Editing an antibody against Gp157

The starting design is an antibody Fv with no dependable modelled position on its target, Gp157. Every structure and binding effect described here is a computed prediction, not an experimental finding.

Target: MIDVKLIRLITGEEIIAEVVDWSNGILTIQNALVVIPQQGQVGFAPWATVIDPDVPEIGLDMKHVIYSVAVAPQVIEQYSKLFGGPDIITPNKQLIL

Starting design: VH: QVQLVQSGAEVKKPGSSVKVSCKASGGDFSSLVISWVRQAPGQGLEWMGWIDVSKGTTNYAQKFQGRVIITADESSNTAYMELNSLKSEDTAVYYCAKERIYRGRGPRGGLIAVLGIWGQGTMVTVSS VL: DIVLTQTPLSLPVSLGDQASISCRSSQSLVSSGGSTGLHWYLQKPGQSPKLLIYKVKNRFSGVPDRFSGSGSGTDFTLKISRVEAEDLGVYFCSQSDPDLPHTFGAGTKLELK

Structure prediction before any mutation:
């Protein structure tokens, strides 16, 4: 349901974000984090740090996007934990019952 | 931007079926979630269901469960809503709309959906 | 199902007036994470509805700042600080969650006196 993408910007930065809309050459995103490789793992750092909390969306001009692609499932899980509640963590917790 | 263009008006007899099309352009069709909403003349809005195009999964309003079939054809970038066993009270304008889905902020998260872009509507008249 | 009750059903105004439209939910609309899925649409005569405000107070792209939304729990308000001719039409409040049916208020007609 939530569309999570890995986005490479023309700056060379790689961000992970939730895609809300893609139209008119604009990729509208929220909850963007910089993806940083660390010691064989993936770390996350803030990307857009001082945005109006009442207007949480950012429009990316697609001319500045090199690619927008699917994210590895376990990375989606790690990313989602930063924003999600405990009831949406993993299916295996639901199956214990 | 994503634009949704619907098929033309239809006149149907009671007991028949209607299939309304909703062609999307200007975006990535496979990533869309499309809802269908109807509005009887002079009345409010009534949600019928949605389809997640990428997964092919659907969710129908209880009132329409068993009568409505929502499908998508990725080759034509078109979603369809079929309503069976038509009655006179099914006379309405039928809209398709693109969902925008937001993650809630806070310790528990959550999902919130809203209908950002609407088709122009398709009048379906059910009469003898 | 969640019922949304709008008041008034008809709101006659003069251009330049402030307008206030109320929406009351039969159940609290606080989703997990503290966000509230209460939205406002405007349907002008002969047109499809258009998104105006989402998540209580966020203006959709292109919506003028004279529109504001507020509220929490079960009580929500849409205000128009200075009504213009292009604002006339029917306003619907709506609630939604991907796992719950979308529901809509009956509408409030904003019309000239």
């Amino acid at each position: 349901m939530i569309d999570v993408k890995l986005i490479r910007l023309i700056t060379g930065e790689e961000i992970i974000a939730e895609v809300v809309d893609w139209s008119n050459g604009i990729l509208t995103i929220q909850n963007a984090l910089v993806v940083i490789p660390q010691q064989g793992q993936v770390g996350f750092a803030p990307w857009a740090t001082v945005i109006d909390p009442d207007v949480p969306e950012i429009g990316l001009d697609m001319k500045h996007v090199i690619y927008s692609v699917a994210v590895a499932p376990q990375v989606i899980e790690q990313y989602s934990k930063l924003f999600g509640g405990p009831d949406i963590i993993t299916p295996n917790k639901q199956l214990i019952l | 931007q994503v634009q949704l263009v619907q098929s033309g008006a239809e006149v149907k007899k009671p007991g028949s079926s209607v299939k309304v099309s909703c062609k999307a352009s200007g975006g990535d069709f496979s990533s869309l979630v499309i809802s269908w909403v109807r509005q009887a003349p002079g009345q409010g809005l009534e949600w019928m269901g949605w389809i997640d195009v990428s997964k092919g999964t659907t969710n129908y309003a209880q009132k329409f469960q068993g009568r409505v079939i929502i499908t998508a054809d990725e080759s034509s970038n078109t979603a369809y809503m079929e309503l069976n066993s038509l009655k006179s009270e099914d006379t309405a304008v039928y809209y398709c709309a693109k969902e925008r889905i937001y993650r809630g902020r806070g310790p528990r998260g959550g999902l919130i959906a809203v209908l950002g872009i609407w088709g122009q509507g398709t009048m379906v008249t059910v009469s003898s | 199902d969640i019922v949304l009750t709008q008041t008034p059903l008809s709101l006659p105004v003069s251009l330049g007036d402030q307008a206030s439209i109320s929406c009351r939910s039969s159940q609290s609309l606080v989703s997990s994470g503290g966000s509230t899925g209460l939205h406002w649409y405007l349907q002008k005569p002969g047109q499809s509805p258009k998104l105006l405000i989402y998540k209580v107070k966020n203006r959709f792209s292109g919506v003028p700042d004279r529109f504001s939304g507020s509220g929490s729990g079960t009580d929500f308000t849409l205000k128009i600080s200075r009504v213009e001719a292009e604002d006339l039409g029917v306003y619907f409040c709506s609630q939604s969650d991907p796992d719950l049916p979308h529901t809509f208020g009956a509408g409030t007609k904003l019309e000239l006196k």

Antibody residues are labelled heavy or light and numbered sequentially along each chain. Each round edits the working design, meaning the best so far.

Round 1. Would heavy R103L with heavy R108L tighten or loosen the grip? Result: Loosen it, by prediction. Both CDR-H3 positions trade positive charge for a hydrophobic side chain, but without a reliable pose, no contact explains the decline.

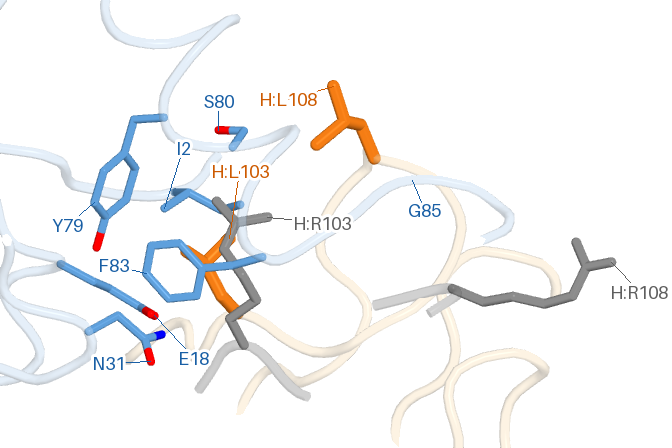
Heavy R103L and R108L near target I2, E18 and F83, with old side chains gray, new ones orange and target residues blue. Each close-up shows one of several predicted models, with close polar atoms joined by dashes; the text goes by what most predictions agree on, which may be fewer bonds.

Round 2. Is heavy R108K an edit you would regret ordering? Result: Not really; predicted binding is about the same. Lysine preserves the charge in CDR-H3 and finds no lasting contact. The starting design stays.

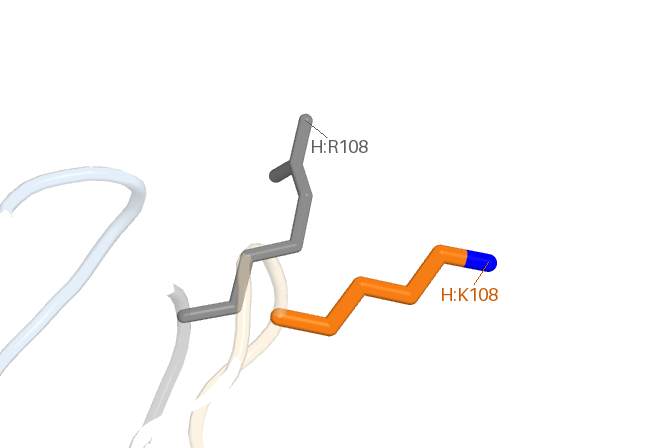
Heavy R108K, with the old binder laid onto the new pose and no target residue near enough to draw.

Round 3. True or false: heavy R100K with heavy R103K changes binding very little. Result: False; predicted binding deteriorates. Charge is conserved, so arginine's reach or hydrogen bonding may matter at either CDR-H3 site, though the pose remains unresolved.

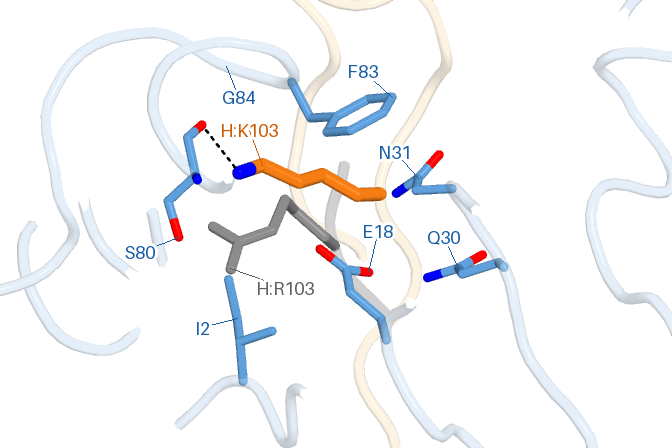
Heavy R103K near target E18, Q30 and F83.

Round 4. How does heavy R103W compare with the working design? Result: It probably underperforms. A bulky aromatic seems a poor substitute for arginine here, but there is no trustworthy pose to show why.

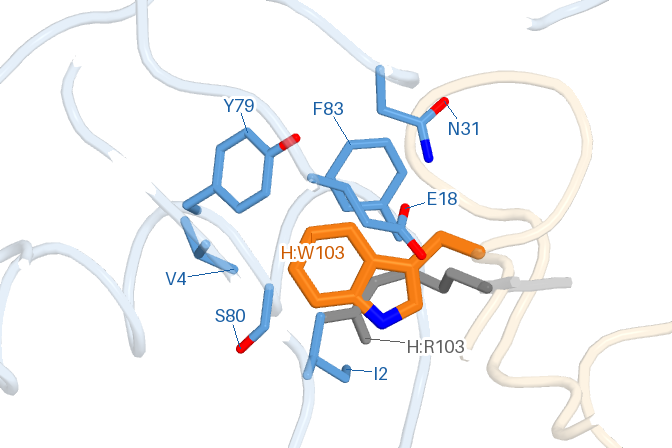
Heavy R103W near target I2, E18 and F83.

Round 5. Would light P101R tighten or loosen the grip? Result: Tighten it, by prediction, and the edit is kept. The arginine has no consistent target partner, so contacts do not explain the gain. Removing proline may let CDR-L3 take a more suitable shape.

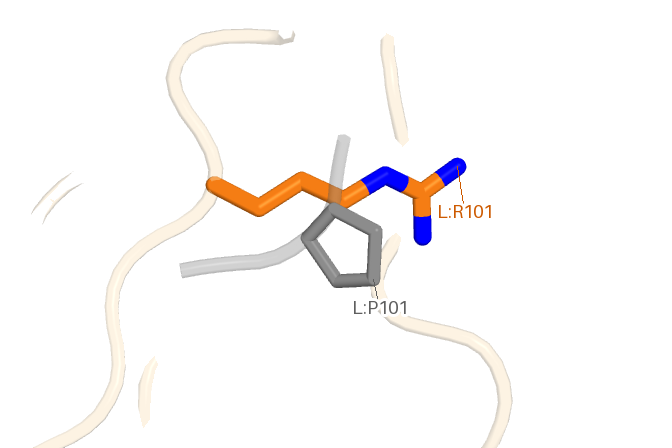
Light P101R, with no target residue near enough to draw.

Round 6. Would you regret ordering heavy D52I with heavy R103Q? Result: Probably; predicted binding gets far worse. Heavy D52 in CDR-H2 hydrogen-bonds to the backbone of target M1, while heavy R103 forms a salt bridge with target E18. Isoleucine cannot make that hydrogen bond, and glutamine lacks the charge. Either loss could explain why the pose becomes uncertain.

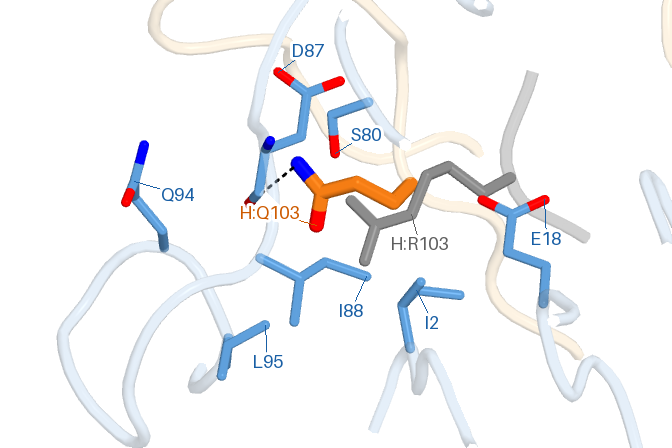
Heavy R103Q near target I2, E18 and S80.

Round 7. True or false: heavy R100L with heavy G106E makes little difference. Result: False; predicted binding improves, and both edits carry forward. Heavy L100 rests against target D21, giving up arginine's salt bridges to target D21 and E57. Heavy G106 grazes target F83 through G85, whereas the glutamate holds no stable contact. Elsewhere, heavy I101 gains a backbone hydrogen bond to target Q30 and heavy S31 meets target D3, though heavy Y102 loses its hydrogen bond to target E57. Better seating of CDR-H3 may outweigh the losses, but neither edit can take sole credit.

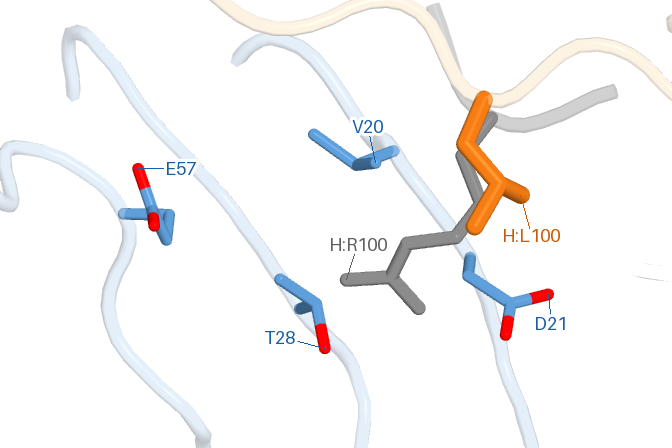
Heavy R100L near target V20, D21 and E57.

Round 8. How does heavy R105W with light P98L fare against the working design? Result: It probably falls far behind. Tryptophan cannot reproduce the salt bridge from heavy R105 to target D54, and the pose loses definition. Light P98 has no regular target contact, but replacing it could reshape CDR-L3.

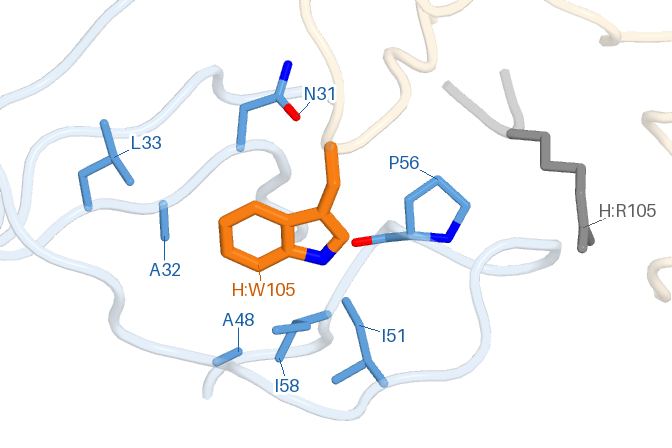
Heavy R105W laid onto the earlier design's pose, near target N31, I51 and P56.

Round 9. Would heavy Y102P tighten or loosen the grip? Result: Loosen it greatly, by prediction. The tyrosine lies against target V20 and E57. Proline removes the aromatic surface and constrains the CDR-H3 backbone, which may be why no clear pose emerges.

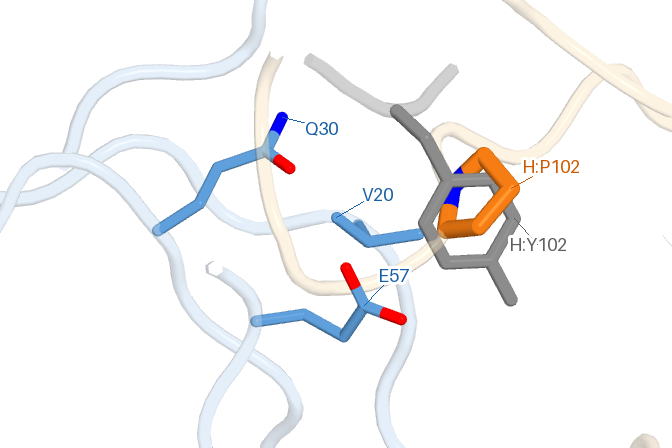
Heavy Y102P laid onto the earlier design's pose, near target V20, Q30 and E57.

Round 10. Is heavy R103D with light Y54R an order you would regret? Result: Probably; predicted binding drops sharply, and the pose becomes unreliable. Aspartate puts negative charge where heavy R103 pairs with target E18, plausibly causing repulsion. The light framework also loses a tyrosine that touches and hydrogen-bonds to target E57.

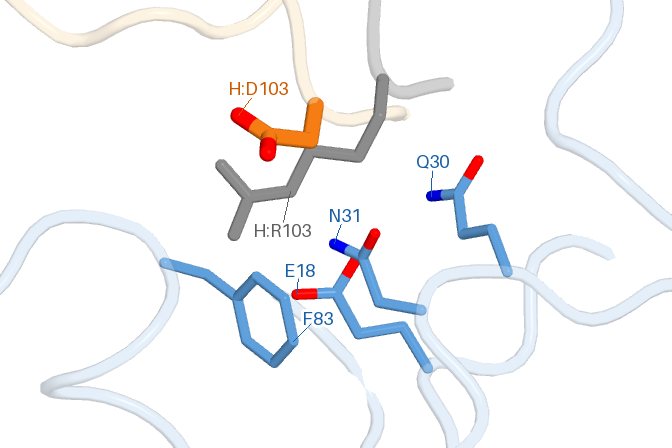
Heavy R103D laid onto the earlier design's pose, near target E18, Q30 and F83.

Round 11. True or false: heavy D28N with heavy R108K hardly changes binding. Result: False; predicted binding improves, and both join the working design. In CDR-H1, the salt bridge from heavy D28 to target K5 fades to a glancing touch. Heavy K108 lies against target L82 and F83, where arginine meets only the latter. Lysine's flexible carbon chain may suit this hydrophobic helical patch, although the edits are not separated and heavy R108K alone makes little difference in round 2.

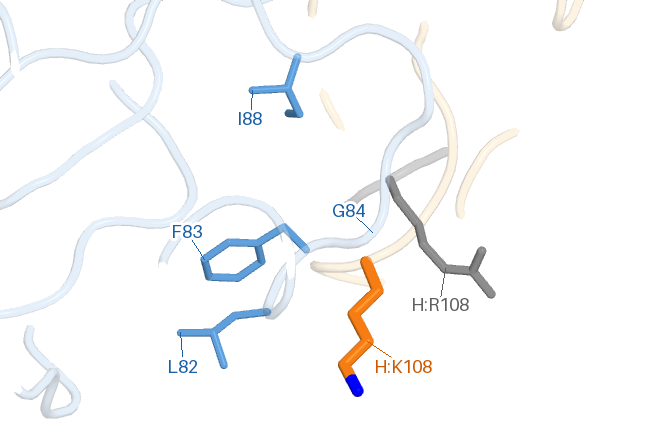
Heavy R108K near target L82, F83 and I88.

Round 12. How does heavy G104K with light L100F measure up? Result: It probably underperforms the working design. Heavy K104 only brushes target P56, and light F100 contacts target M1 as the leucine does. The pose shifts, however, costing the contact of heavy W50 and the hydrogen bond of heavy D52 with target M1, plus the salt bridge from heavy K98 to target D21. Added bulk at either site may displace the antibody.

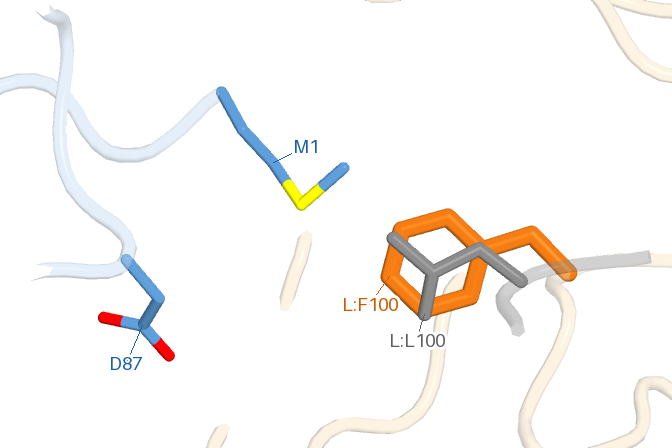
Light L100F near target M1 and D87.

Round 13. Would heavy R105W with heavy K108R tighten or loosen the grip? Result: The predicted grip is much looser. Heavy W105 still meets target P53 but loses the salt bridge to target D54, and the hydrogen bond from light N58 to that residue goes too. Heavy R108 merely skims target L82 and F83. Either edit could be responsible.

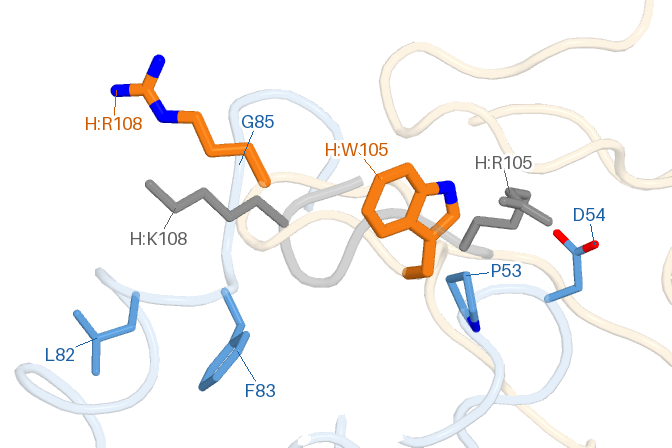
Heavy K108R and R105W near target P53, D54, L82 and F83.

Round 14. Would you regret ordering heavy L100R with heavy K108R? Result: Probably; computed binding is far worse. Heavy R100 regains its salt bridges to target D21 and E57, but the pose moves and the round 7 gains at target D3 and Q30 vanish. Heavy R108 also lets go of target L82 and F83. Overall fit seems to matter more than extra charge pairs.

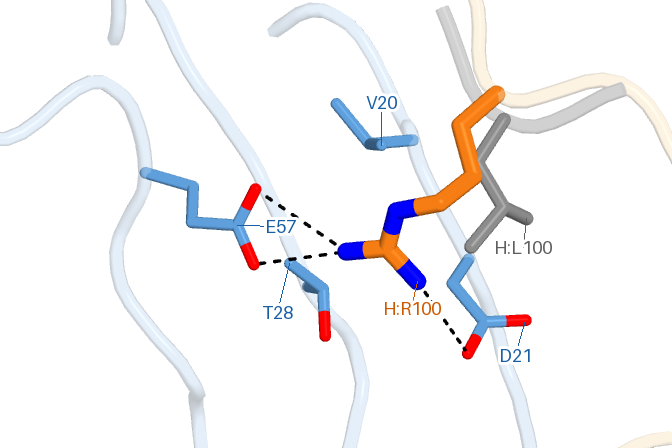
Heavy L100R near target V20, D21 and E57.

Round 15. True or false: light Y54R alone changes binding very little. Result: False; predicted binding deteriorates greatly. A salt bridge to target E57 replaces tyrosine's hydrogen bond and packing. Meanwhile, heavy P107 loses its backbone hydrogen bond to target N31, and heavy K108 and L111 come away from target F83 and I2, respectively. The ring may help position CDR-H3.

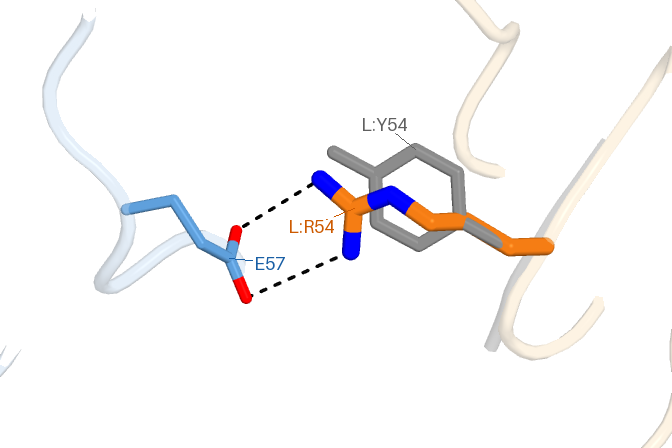
Light Y54R near target E57.

Round 16. How does heavy R103G with light N58T compare with the working design? Result: It probably underperforms by a wide margin, and its pose is uncertain. Glycine removes the salt bridge to target E18, while in CDR-L2 the shorter threonine may miss the hydrogen bond that light N58 makes to the backbone of target D54.

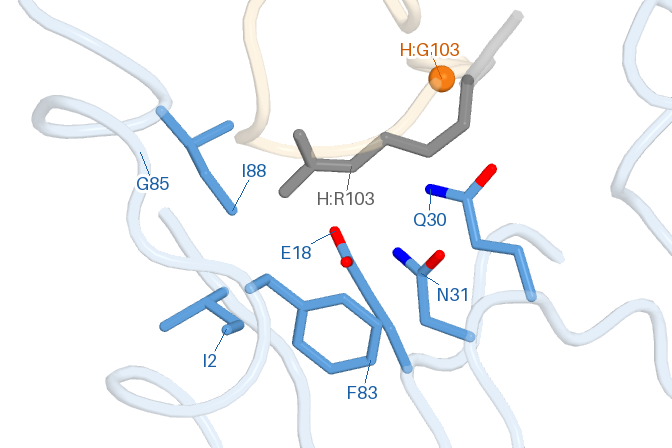
Heavy R103G near target E18, Q30 and F83.

The best design comes from round 11 and carries heavy D28N, R100L, G106E and R108K with light P101R. It is predicted to bind far better than the start, with moderate confidence in its interface.

Final design: VH: QVQLVQSGAEVKKPGSSVKVSCKASGGNFSSLVISWVRQAPGQGLEWMGWIDVSKGTTNYAQKFQGRVIITADESSNTAYMELNSLKSEDTAVYYCAKELIYRGREPKGGLIAVLGIWGQGTMVTVSS VL: DIVLTQTPLSLPVSLGDQASISCRSSQSLVSSGGSTGLHWYLQKPGQSPKLLIYKVKNRFSGVPDRFSGSGSGTDFTLKISRVEAEDLGVYFCSQSDPDLRHTFGAGTKLELK

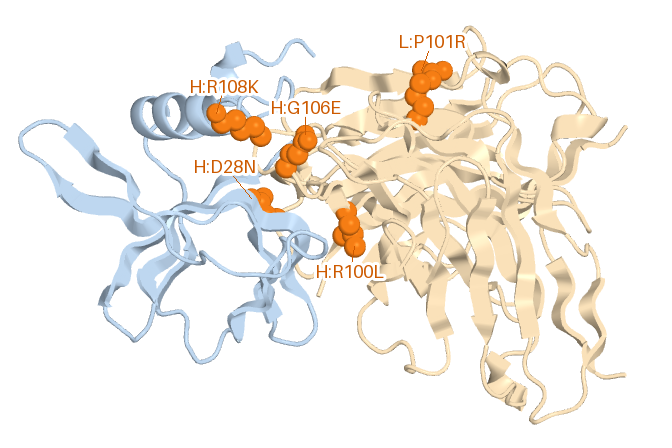
The final complex, with the target pale blue, the binder pale orange and side chains that differ from the start as orange spheres.

The predictions favor well-placed positive charges against the acidic residues of Gp157: heavy R103 at target E18, heavy K98 at target D21, heavy R105 and light K57 at target D54, and light K55 at target E57. Heavy R103 has the most support, since every variant replacing it fares worse, though only tryptophan is tried alone.

They also favor close packing. Heavy Y102 and light Y54 set aromatic rings against target E57. Hydrophobic heavy V33, W50, I101 and L111 and light L100 cover the patch at target M1 and I2, where heavy D52 adds a hydrogen bond. Paired edits suggest leucine at heavy 100 beside target D21 and lysine at heavy 108 beside target L82 and F83. At light 101, arginine is preferred to proline even without a lasting contact.

The predictions discourage proline at heavy 102, arginine at light 54 and, less certainly, tryptophan at heavy 105 or extra bulk at heavy 104 and light 100. A new salt bridge to this target appears to be a poor trade when it disturbs the surrounding fit.